# Antibody recognition of an AraC family regulator

The target was an AraC family transcriptional regulator from Bacillota, possibly a single domain of the full protein. The binder was an antibody Fv, numbered here sequentially along each chain and not by an antibody convention.

Target sequence: MRIDRIMFKVEQVRKGLSVTENAERSGLSRCTVTAVKNGKSCSRQTAEKLVSVLGEGIMENGERYGTHS

Starting design: VH: EVQLVQSGAEVKKPGASVKVSCKASGYTDDDYSIYWVRQAPGQGLEWIGEILTQLGITNFNEKFKSRATLTVDTSTSTAYLELSSLRSEDTAVYYCARPYDGDYWGQGTLVTVSS VL: DIQMTQSPSSLSASVGDRVTITCKASQNIGRQLAWFQQKPGKAPKGLIYSASFLQSGVPSRFSGSGSGTDFTLTISSLQPEDFATYYCQQYNNLPWTFGQGTKVEIK

Predicted complex (target, then binder):
């Protein structure tokens, strides 16, 4: 799964979340959150957890599901 | 502790502009957003738009996009909302806010538009 | 725009009552929903984020649930300081939008 690195940063800033707070809310390790923030690909499960915190807008265009706004 | 302090109440005539300031203190120099909400007397909350300070990205509710300008002066940690072509229905308390742990809100700025 | 509809618009309750407020989104917002409390003449105060997580310093009598389109705020035992207006807010899609509010009054 590919996360849009720019939209990831945008959504963290918009929602007032540090990497640590994102990790706590998503149930991921801080290392995992940092790796994805820095452009590492991730499993579907990891992407779903990040989307639950940051929203569908963090997915790369070909990876997004069911959101138009 | 994070604090947002807004400029004082304004009285304007229809067609004028208003510029409301929102000074942030207690922040680090990290990226953050400031968003603006208004509340007309006896009414609910209406989101106007946001500015992401370090990225310089602005987003607006389409209702305000043609009349609203959001800026930030990073040297003073002060955000500004400017609303032009004021009408009587723009009379409201205008709030700035930052998302974080219950959101930090300014005290509100009453803008009254009357002929 | 995503419309947020709260029920009820107002309610009367006594100290100690269990209060339930619902919020319905016009489309799926996942769990990107917050609850705010506002007292007259004051700025709103955040209570709940991500549908169910309490903000720091919020009493445990407040709880939130739901995902998708249907969300609930519950106050398990109403206290005198809880008489206020409550708003839900979605932050899934721009523009952010608020419910119309639910006024909780003393019976």
């Amino acid at each position: 799964m590919r996360i849009d690195r720019i939209m990831f940063k945008v959504e963290q800033v918009r929602k007032g979340l540090s990497v640590t707070e994102n990790a706590e809310r998503s149930g991921l390790s801080r290392c995992t959150v940092t790796a994805v923030k820095n452009g590492k690909s991730c499993s579907r499960q990891t992407a779903e957890k990040l989307v639950s915190v940051l929203g569908e807008g963090i997915m790369e265009n070909g990876e997004r599901y069911g959101t138009h706004s | 502790e994070v604090q947002l302090v807004q400029s004082g109440a304004e009285v304007k005539k229809p067609g004028a502009s208003v510029k409301v300031s929102c000074k942030a203190s207690g922040y680090t120099d990290d990226d953050y957003s400031i968003y603006w909400v208004r509340q007309a007397p006896g009414q609910g909350l209406e989101w106007i738009g946001e500015i992401l300070t370090q990225l310089g990205i602005t987003n607006f509710n389409e209702k305000f996009k043609s009349r609203a300008t959001l800026t930030v002066d990073t040297s003073t940690s002060t955000a500004y909302l400017e609303l032009s072509s004021l009408r009587s229905e723009d009379t409201a308390v205008y709030y700035c806010a930052r998302p974080y742990d219950g959101d930090y809100w300014g005290q509100g700025t009453l803008v009254t538009v009357s002929s | 725009d995503i419309q947020m509809t709260q029920s009820p618009s107002s309610l009367s309750a006594s100290v100690g009552d269990r209060v339930t407020i619902t919020c319905k989104a016009s489309q799926n917002i996942g769990r990107q929903l917050a609850w705010f409390q506002q007292k007259p003449g004051k700025a709103p105060k955040g209570l709940i984020y991500s549908a169910s997580f309490l903000q720091s310093g919020v009493p445990s009598r407040f709880s939130g649930s739901g995902s998708g389109t249907d969300f609930t705020l519950t106050i398990s035992s109403l206290q005198p300081e809880d008489f206020a207006t409550y708003y839900c807010q979605q932050y899934n899609n721009l523009p952010w939008t608020f419910g119309q509010g639910t006024k909780v009054e003393i019976k």

The site combined helices and adjoining loops. On the target, Val10 and Val13 offered a small hydrophobic patch near the basic residues Lys9, Arg14 and Lys15, and the surface extended to Arg25 and the segment around Ser52. At the start, the heavy chain covered the valines and paired its Glu50 with target Arg14, while the light chain reached target Lys15, Arg25 and Ser52. Every structure and binding outcome described here was computed, and none was measured.

## The valine patch and its surroundings

Round 1 combined heavy-chain Y32M, S33G and L55E with light-chain Y91L. All told, the variant was predicted to bind more weakly than the starting design, which was retained. Previously, heavy-chain Leu55 had rested on target Lys9 and Val10, heavy-chain Ser33 had hydrogen-bonded to the target backbone, and light-chain Tyr91 had lain against target Lys15. The variant could not be placed reliably. A charged glutamate may have suited the valine patch poorly, but the mutations' effects were inseparable.

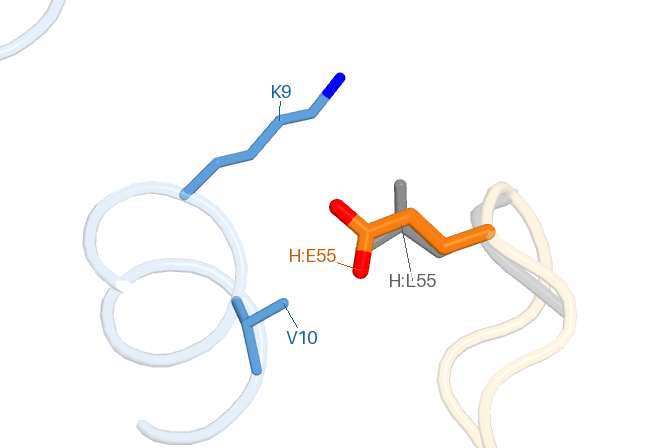
Heavy-chain L55E overlaid on the earlier pose, with the old side chain gray, the new one orange, and target Lys9 and Val10 blue. In every panel, a dashed line is a polar contact in that particular model; a bond that most other predictions lack is treated as absent in the text.

Round 2 introduced heavy-chain S33G and L55F with light-chain R31I and F53W. After these mutations, the binder showed a large predicted gain in affinity over the starting design. Heavy-chain Phe55 kept leucine's contacts and also reached target Val13, while heavy-chain Gly33 gave up serine's hydrogen bonds. Light-chain Arg31 had only grazed target Ser52, whereas isoleucine made a backbone hydrogen bond to it and packed against target Val53. Light-chain Trp53 lay against target Arg25, where phenylalanine had made no lasting contact.

Broader nonpolar contact and one less positive charge near a basic surface plausibly helped, although no single mutation could be credited. All four were carried forward.

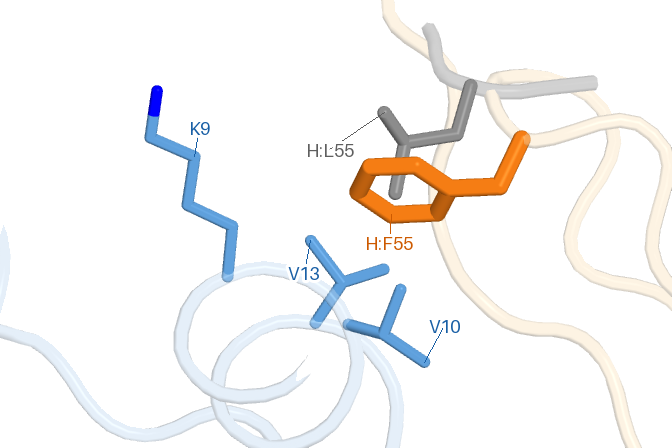
Heavy-chain L55F with target Lys9, Val10 and Val13.

Round 3 made heavy-chain L52Y. With this mutation, binding was expected to be far poorer than for the best design so far. Leucine had packed against target Arg14, and the tyrosine variant had no dependable placement. The larger, rigid ring may not have fitted the space, and leucine stayed.

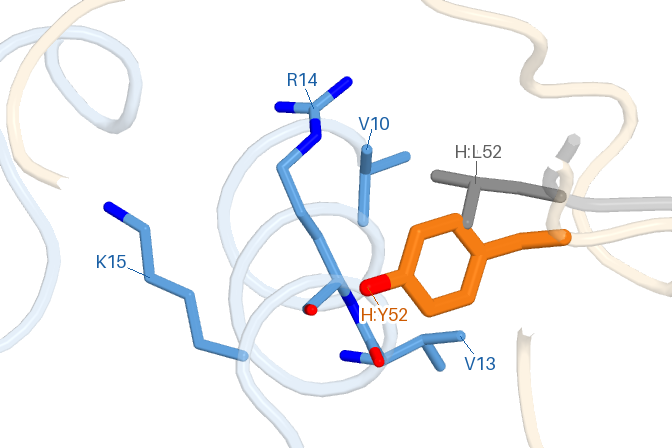
Heavy-chain L52Y overlaid on the earlier pose, with target Val10, Val13, Arg14 and Lys15.

In round 4, predicted affinity after heavy-chain T53I was essentially unchanged. Neither threonine nor isoleucine engaged the target consistently, so the added hydrophobic surface apparently had nothing to cover. The mutation was dropped.

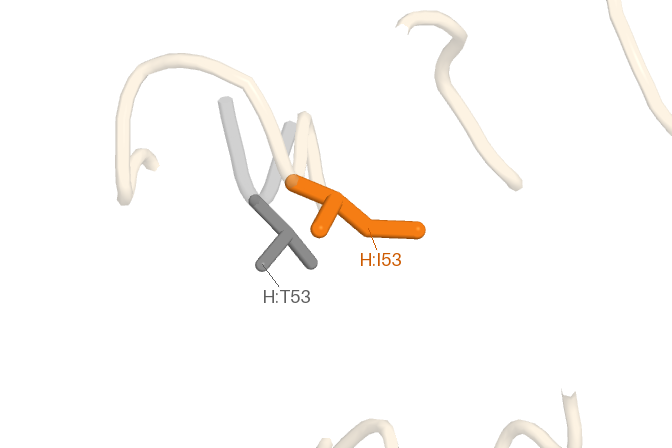
Heavy-chain T53I, with no target residue near enough to draw.

## The Ser52 segment and the interface rim

Round 5 introduced light-chain G30Y. Against the best design so far, it was predicted to win on binding. Glycine had only brushed target Ser52, but tyrosine spread over target Val51, Ser52 and Glu56 and hydrogen-bonded to the glutamate. A broad ring with a polar tip seemed well matched to this mixed surface. Heavy-chain Pro99 also gained contact with target Gly16, and the mutation was kept.

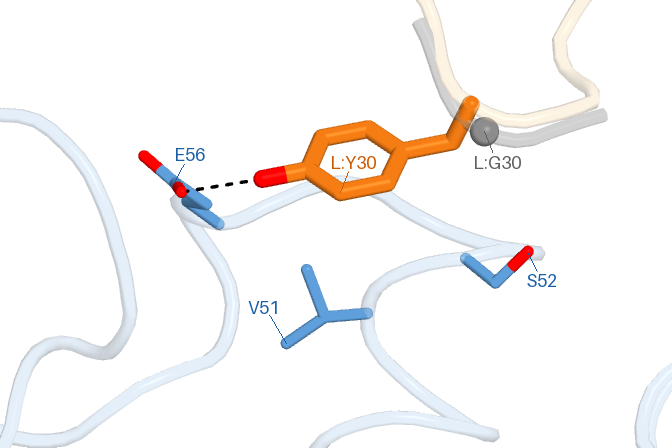
Light-chain G30Y with target Val51, Ser52 and Glu56.

Round 6 evaluated heavy-chain D31F, and the resulting binder was modelled as about as tight as the best design so far. Aspartate had scarcely reached target Val13, and phenylalanine found no steady partner. Mere proximity to the valine patch seemed insufficient, and aspartate remained.

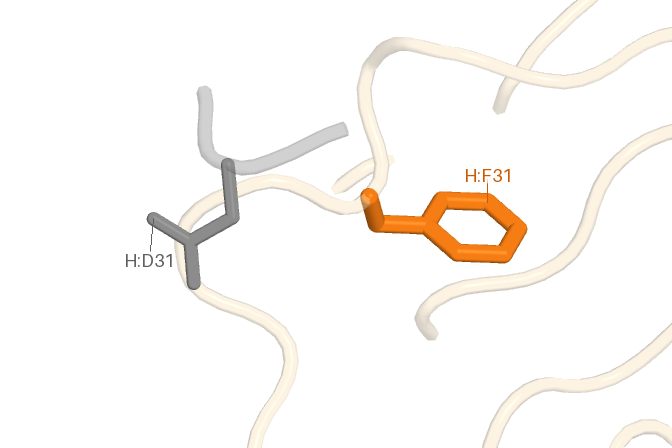
Heavy-chain D31F, with the old binder overlaid on the new pose and no target residue near enough to draw.

Round 7 tried light-chain I31E. Overall, this variant was predicted to bind more weakly. Isoleucine had packed against target Ser52 and Val53, while glutamate merely skimmed Ser52. Its light-chain neighbours also changed: Tyr30 lost its packing on target Ser52, and Gln32 rearranged its contacts. A carboxylate was probably a poor cover for the target valine, and isoleucine was retained.

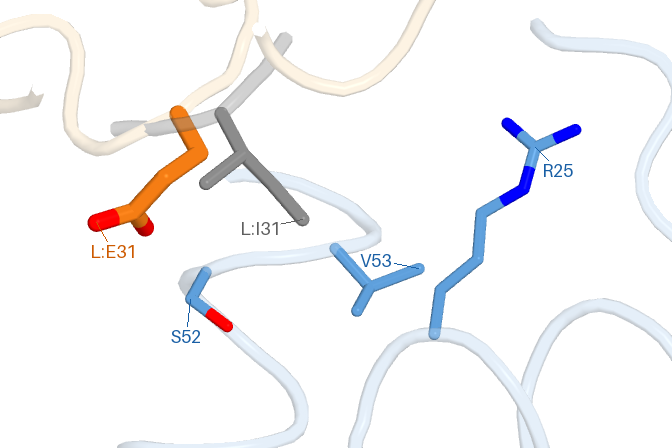
Light-chain I31E with target Arg25, Ser52 and Val53.

After light-chain Q55G in round 8, the binder showed approximate parity in computed affinity with the best design so far. Glutamine had made only glancing contact with target Arg25, and glycine made no steady contact, suggesting that the side chain contributed little. The mutation was not adopted.

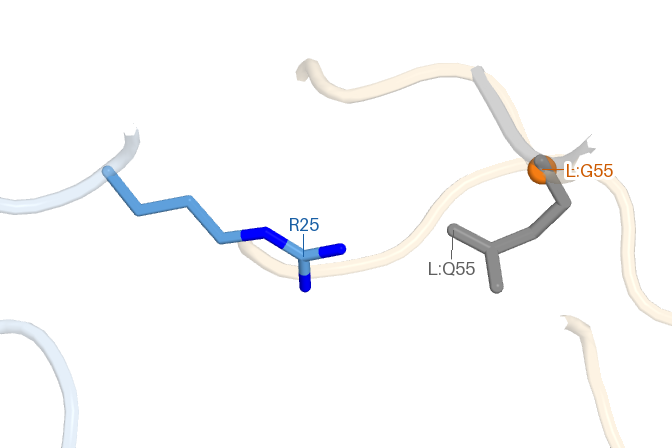
Light-chain Q55G with target Arg25.

## Around Arg14, Lys15 and Arg25

Round 9 combined heavy-chain D31A and P99A with light-chain Q32Y and Y49W. With these mutations, binding was expected to be far poorer. Heavy-chain Pro99 had packed against target Arg14, Lys15 and Gly16, and alanine held none of them. Light-chain Gln32 had linked target Lys15 to the backbone of Val51 and Ser52 through hydrogen bonds, whereas tyrosine leaned on Lys15 and bonded to target Arg25. The other two positions lost only faint contacts.

The binder shifted on the target, and light-chain Ser50 lost its hydrogen bond to target Arg25. Disruption of the central contacts was a plausible cause, though no mutation was isolated. The set was discarded.

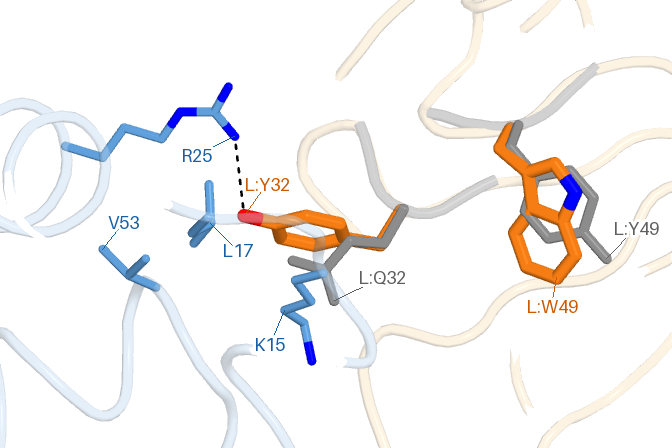
Light-chain Q32Y and Y49W with target Lys15, Leu17, Arg25 and Val53, the old binder overlaid on the new pose.

Round 10 brought heavy-chain Y32P together with light-chain Y30I, S50G and W96M. Predicted affinity afterwards was greatly reduced. In the light chain, Ile30 kept only packing against target Glu56, Gly50 lost the hydrogen bond to target Arg25, and Met96 hardly reached target Arg14, where tryptophan had packed. Heavy-chain position 32 stayed marginal. The pose moved, perhaps because several supports weakened at once, and none of the mutations was kept.

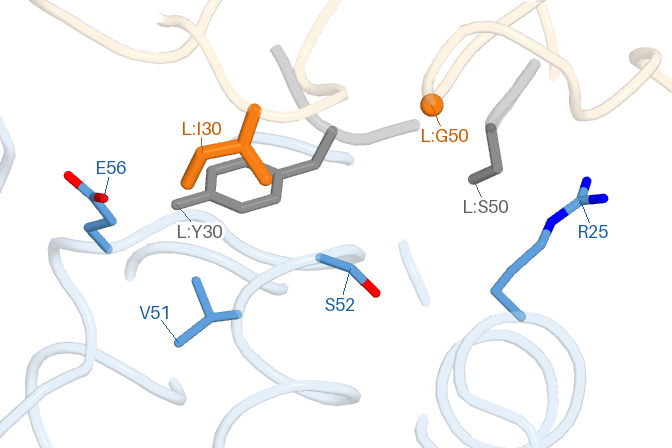
Light-chain Y30I and S50G with target Arg25, Val51, Ser52 and Glu56.

Round 11 tested heavy-chain N59I. Against the best design so far, it was predicted to lose heavily on binding. Asparagine had lightly touched target Arg14, and isoleucine had no stable contact. Yet the binder shifted, and heavy-chain Pro99 came away from target Arg14, Lys15 and Gly16. The local contacts did not explain so large a disturbance. Asparagine stayed.

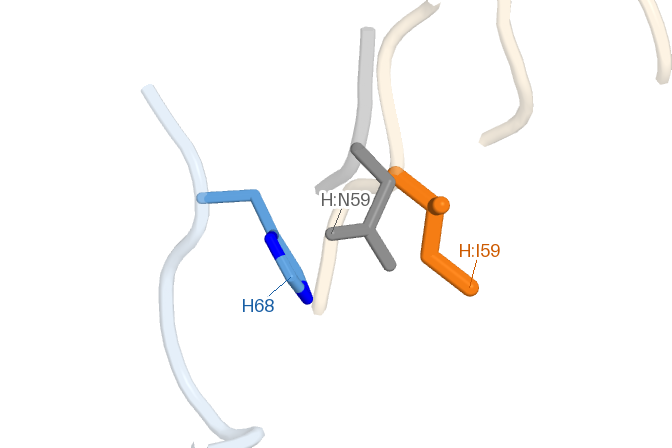
Heavy-chain N59I with target His68, the old binder overlaid on the new pose.

Round 12 evaluated heavy-chain L52I with light-chain Y49S, and the resulting binder was modelled as tighter than the best design so far. Heavy-chain Ile52 preserved leucine's contact with target Arg14 and added Val13. At light-chain framework position 49, serine hydrogen-bonded to target Arg25, which tyrosine had by then only grazed. A differently branched aliphatic group and a shorter reach to the hydroxyl may each have improved the fit. Both mutations were carried forward.

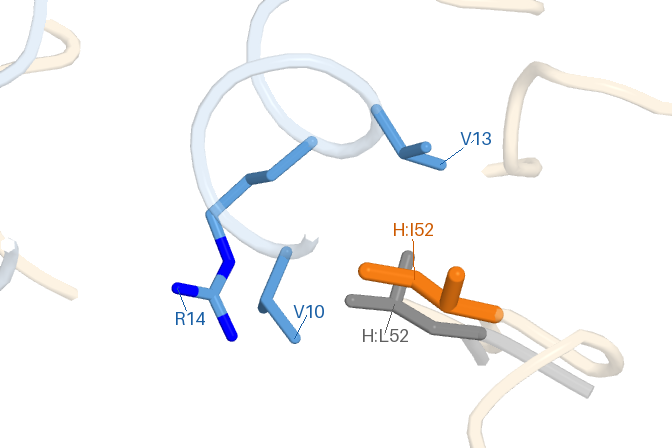
Heavy-chain L52I with target Val10, Val13 and Arg14.

## The Gly16 loop and the polar contacts

Round 13 made heavy-chain Y32K. All told, the variant was predicted to bind about as well as the best design so far. Tyrosine had come to rest on target Gly16, while lysine only brushed target Val13. The glycine contact therefore seemed dispensable, but tyrosine was left in place.

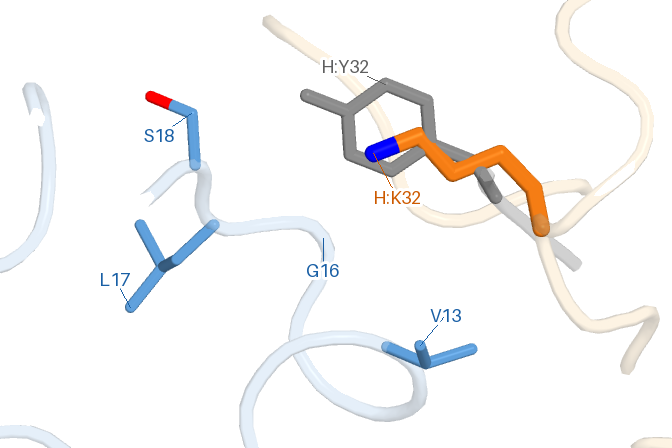
Heavy-chain Y32K with target Val13, Gly16, Leu17 and Ser18.

After heavy-chain D101Y and light-chain S49Y in round 14, the binder showed a loss in predicted affinity relative to the best design so far. Heavy-chain position 101 made no consistent contact in either form, although neighbouring Tyr100 gained packing on target Gly16 and Leu17. Restoring light-chain Tyr49 exchanged the hydrogen bond to target Arg25 for a faint touch. This supported a role for serine without isolating it, and both mutations were rejected.

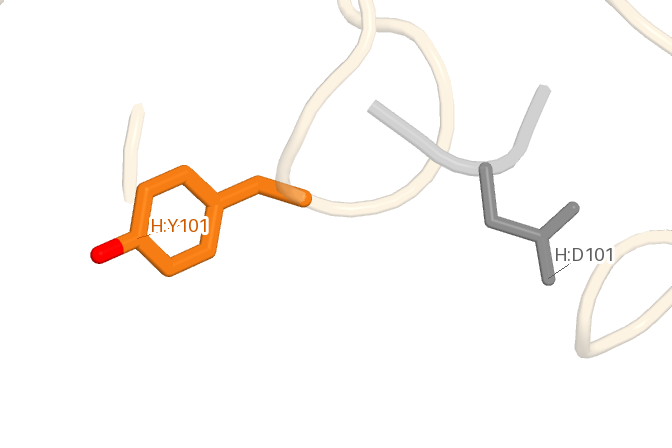
Heavy-chain D101Y, with the old binder overlaid on the new pose and no target residue close enough to show.

Round 15 paired heavy-chain E50P with light-chain Y30F. With both made, binding was expected to be far poorer. Heavy-chain Glu50 had formed a salt bridge with target Arg14, and light-chain Tyr30 had hydrogen-bonded to target Glu56. No trustworthy pose emerged for the variant. Loss of the charge, loss of the hydroxyl or backbone distortion by proline could each have contributed, and the pair was set aside.

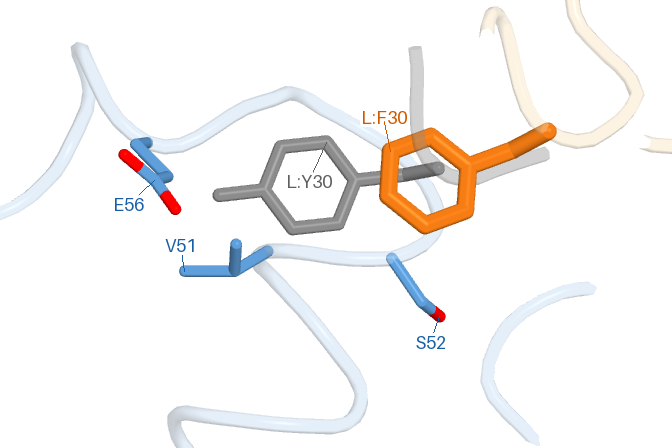
Light-chain Y30F with target Val51, Ser52 and Glu56.

## The interface as a whole

The best design overall came from round 12 and was predicted to bind far better than the start. It carried heavy-chain S33G, L52I and L55F, and light-chain G30Y, R31I, Y49S and F53W.

Final design: VH: EVQLVQSGAEVKKPGASVKVSCKASGYTDDDYGIYWVRQAPGQGLEWIGEIITQFGITNFNEKFKSRATLTVDTSTSTAYLELSSLRSEDTAVYYCARPYDGDYWGQGTLVTVSS VL: DIQMTQSPSSLSASVGDRVTITCKASQNIYIQLAWFQQKPGKAPKGLISSASWLQSGVPSRFSGSGSGTDFTLTISSLQPEDFATYYCQQYNNLPWTFGQGTKVEIK

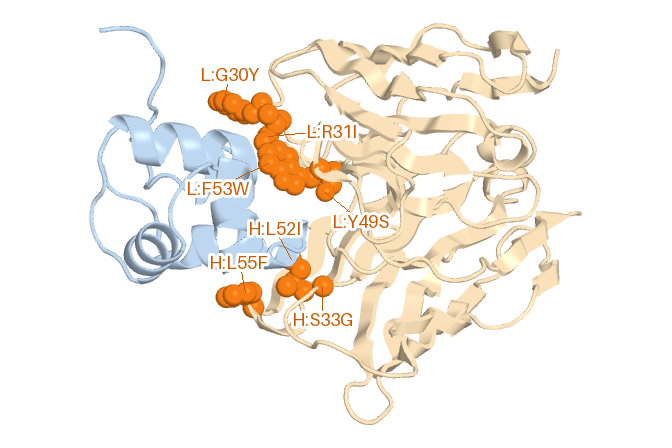
The final complex, with the target pale blue, the binder pale orange, and side chains that differ from the start as orange spheres.

In the heavy chain, the predictions favored nonpolar cover for target Val10 and Val13, supplied by aromatic Phe55 and aliphatic Ile52 and Ile57. Target Arg14 was met by an acid, heavy-chain Glu50, and by packing from heavy-chain Pro99 and light-chain Leu94 and Trp96.

In the light chain, they favored a hydrogen-bonding aromatic at position 30, a hydrophobic residue at 31 and glutamine at 32 along the target's Ser52 segment, with Tyr91 against target Lys15. Target Arg25 was served by small polar side chains, light-chain Ser49 and Ser50, alongside the ring of Trp53. Many of these preferences rested on mutations made in groups.

Single mutations argued against tyrosine at heavy-chain 52, isoleucine in place of heavy-chain Asn59, and glutamate at light-chain 31, despite the site's many basic residues. Adding hydrophobic side chains at heavy-chain 31 or 53, where they found no steady partner, brought no predicted benefit.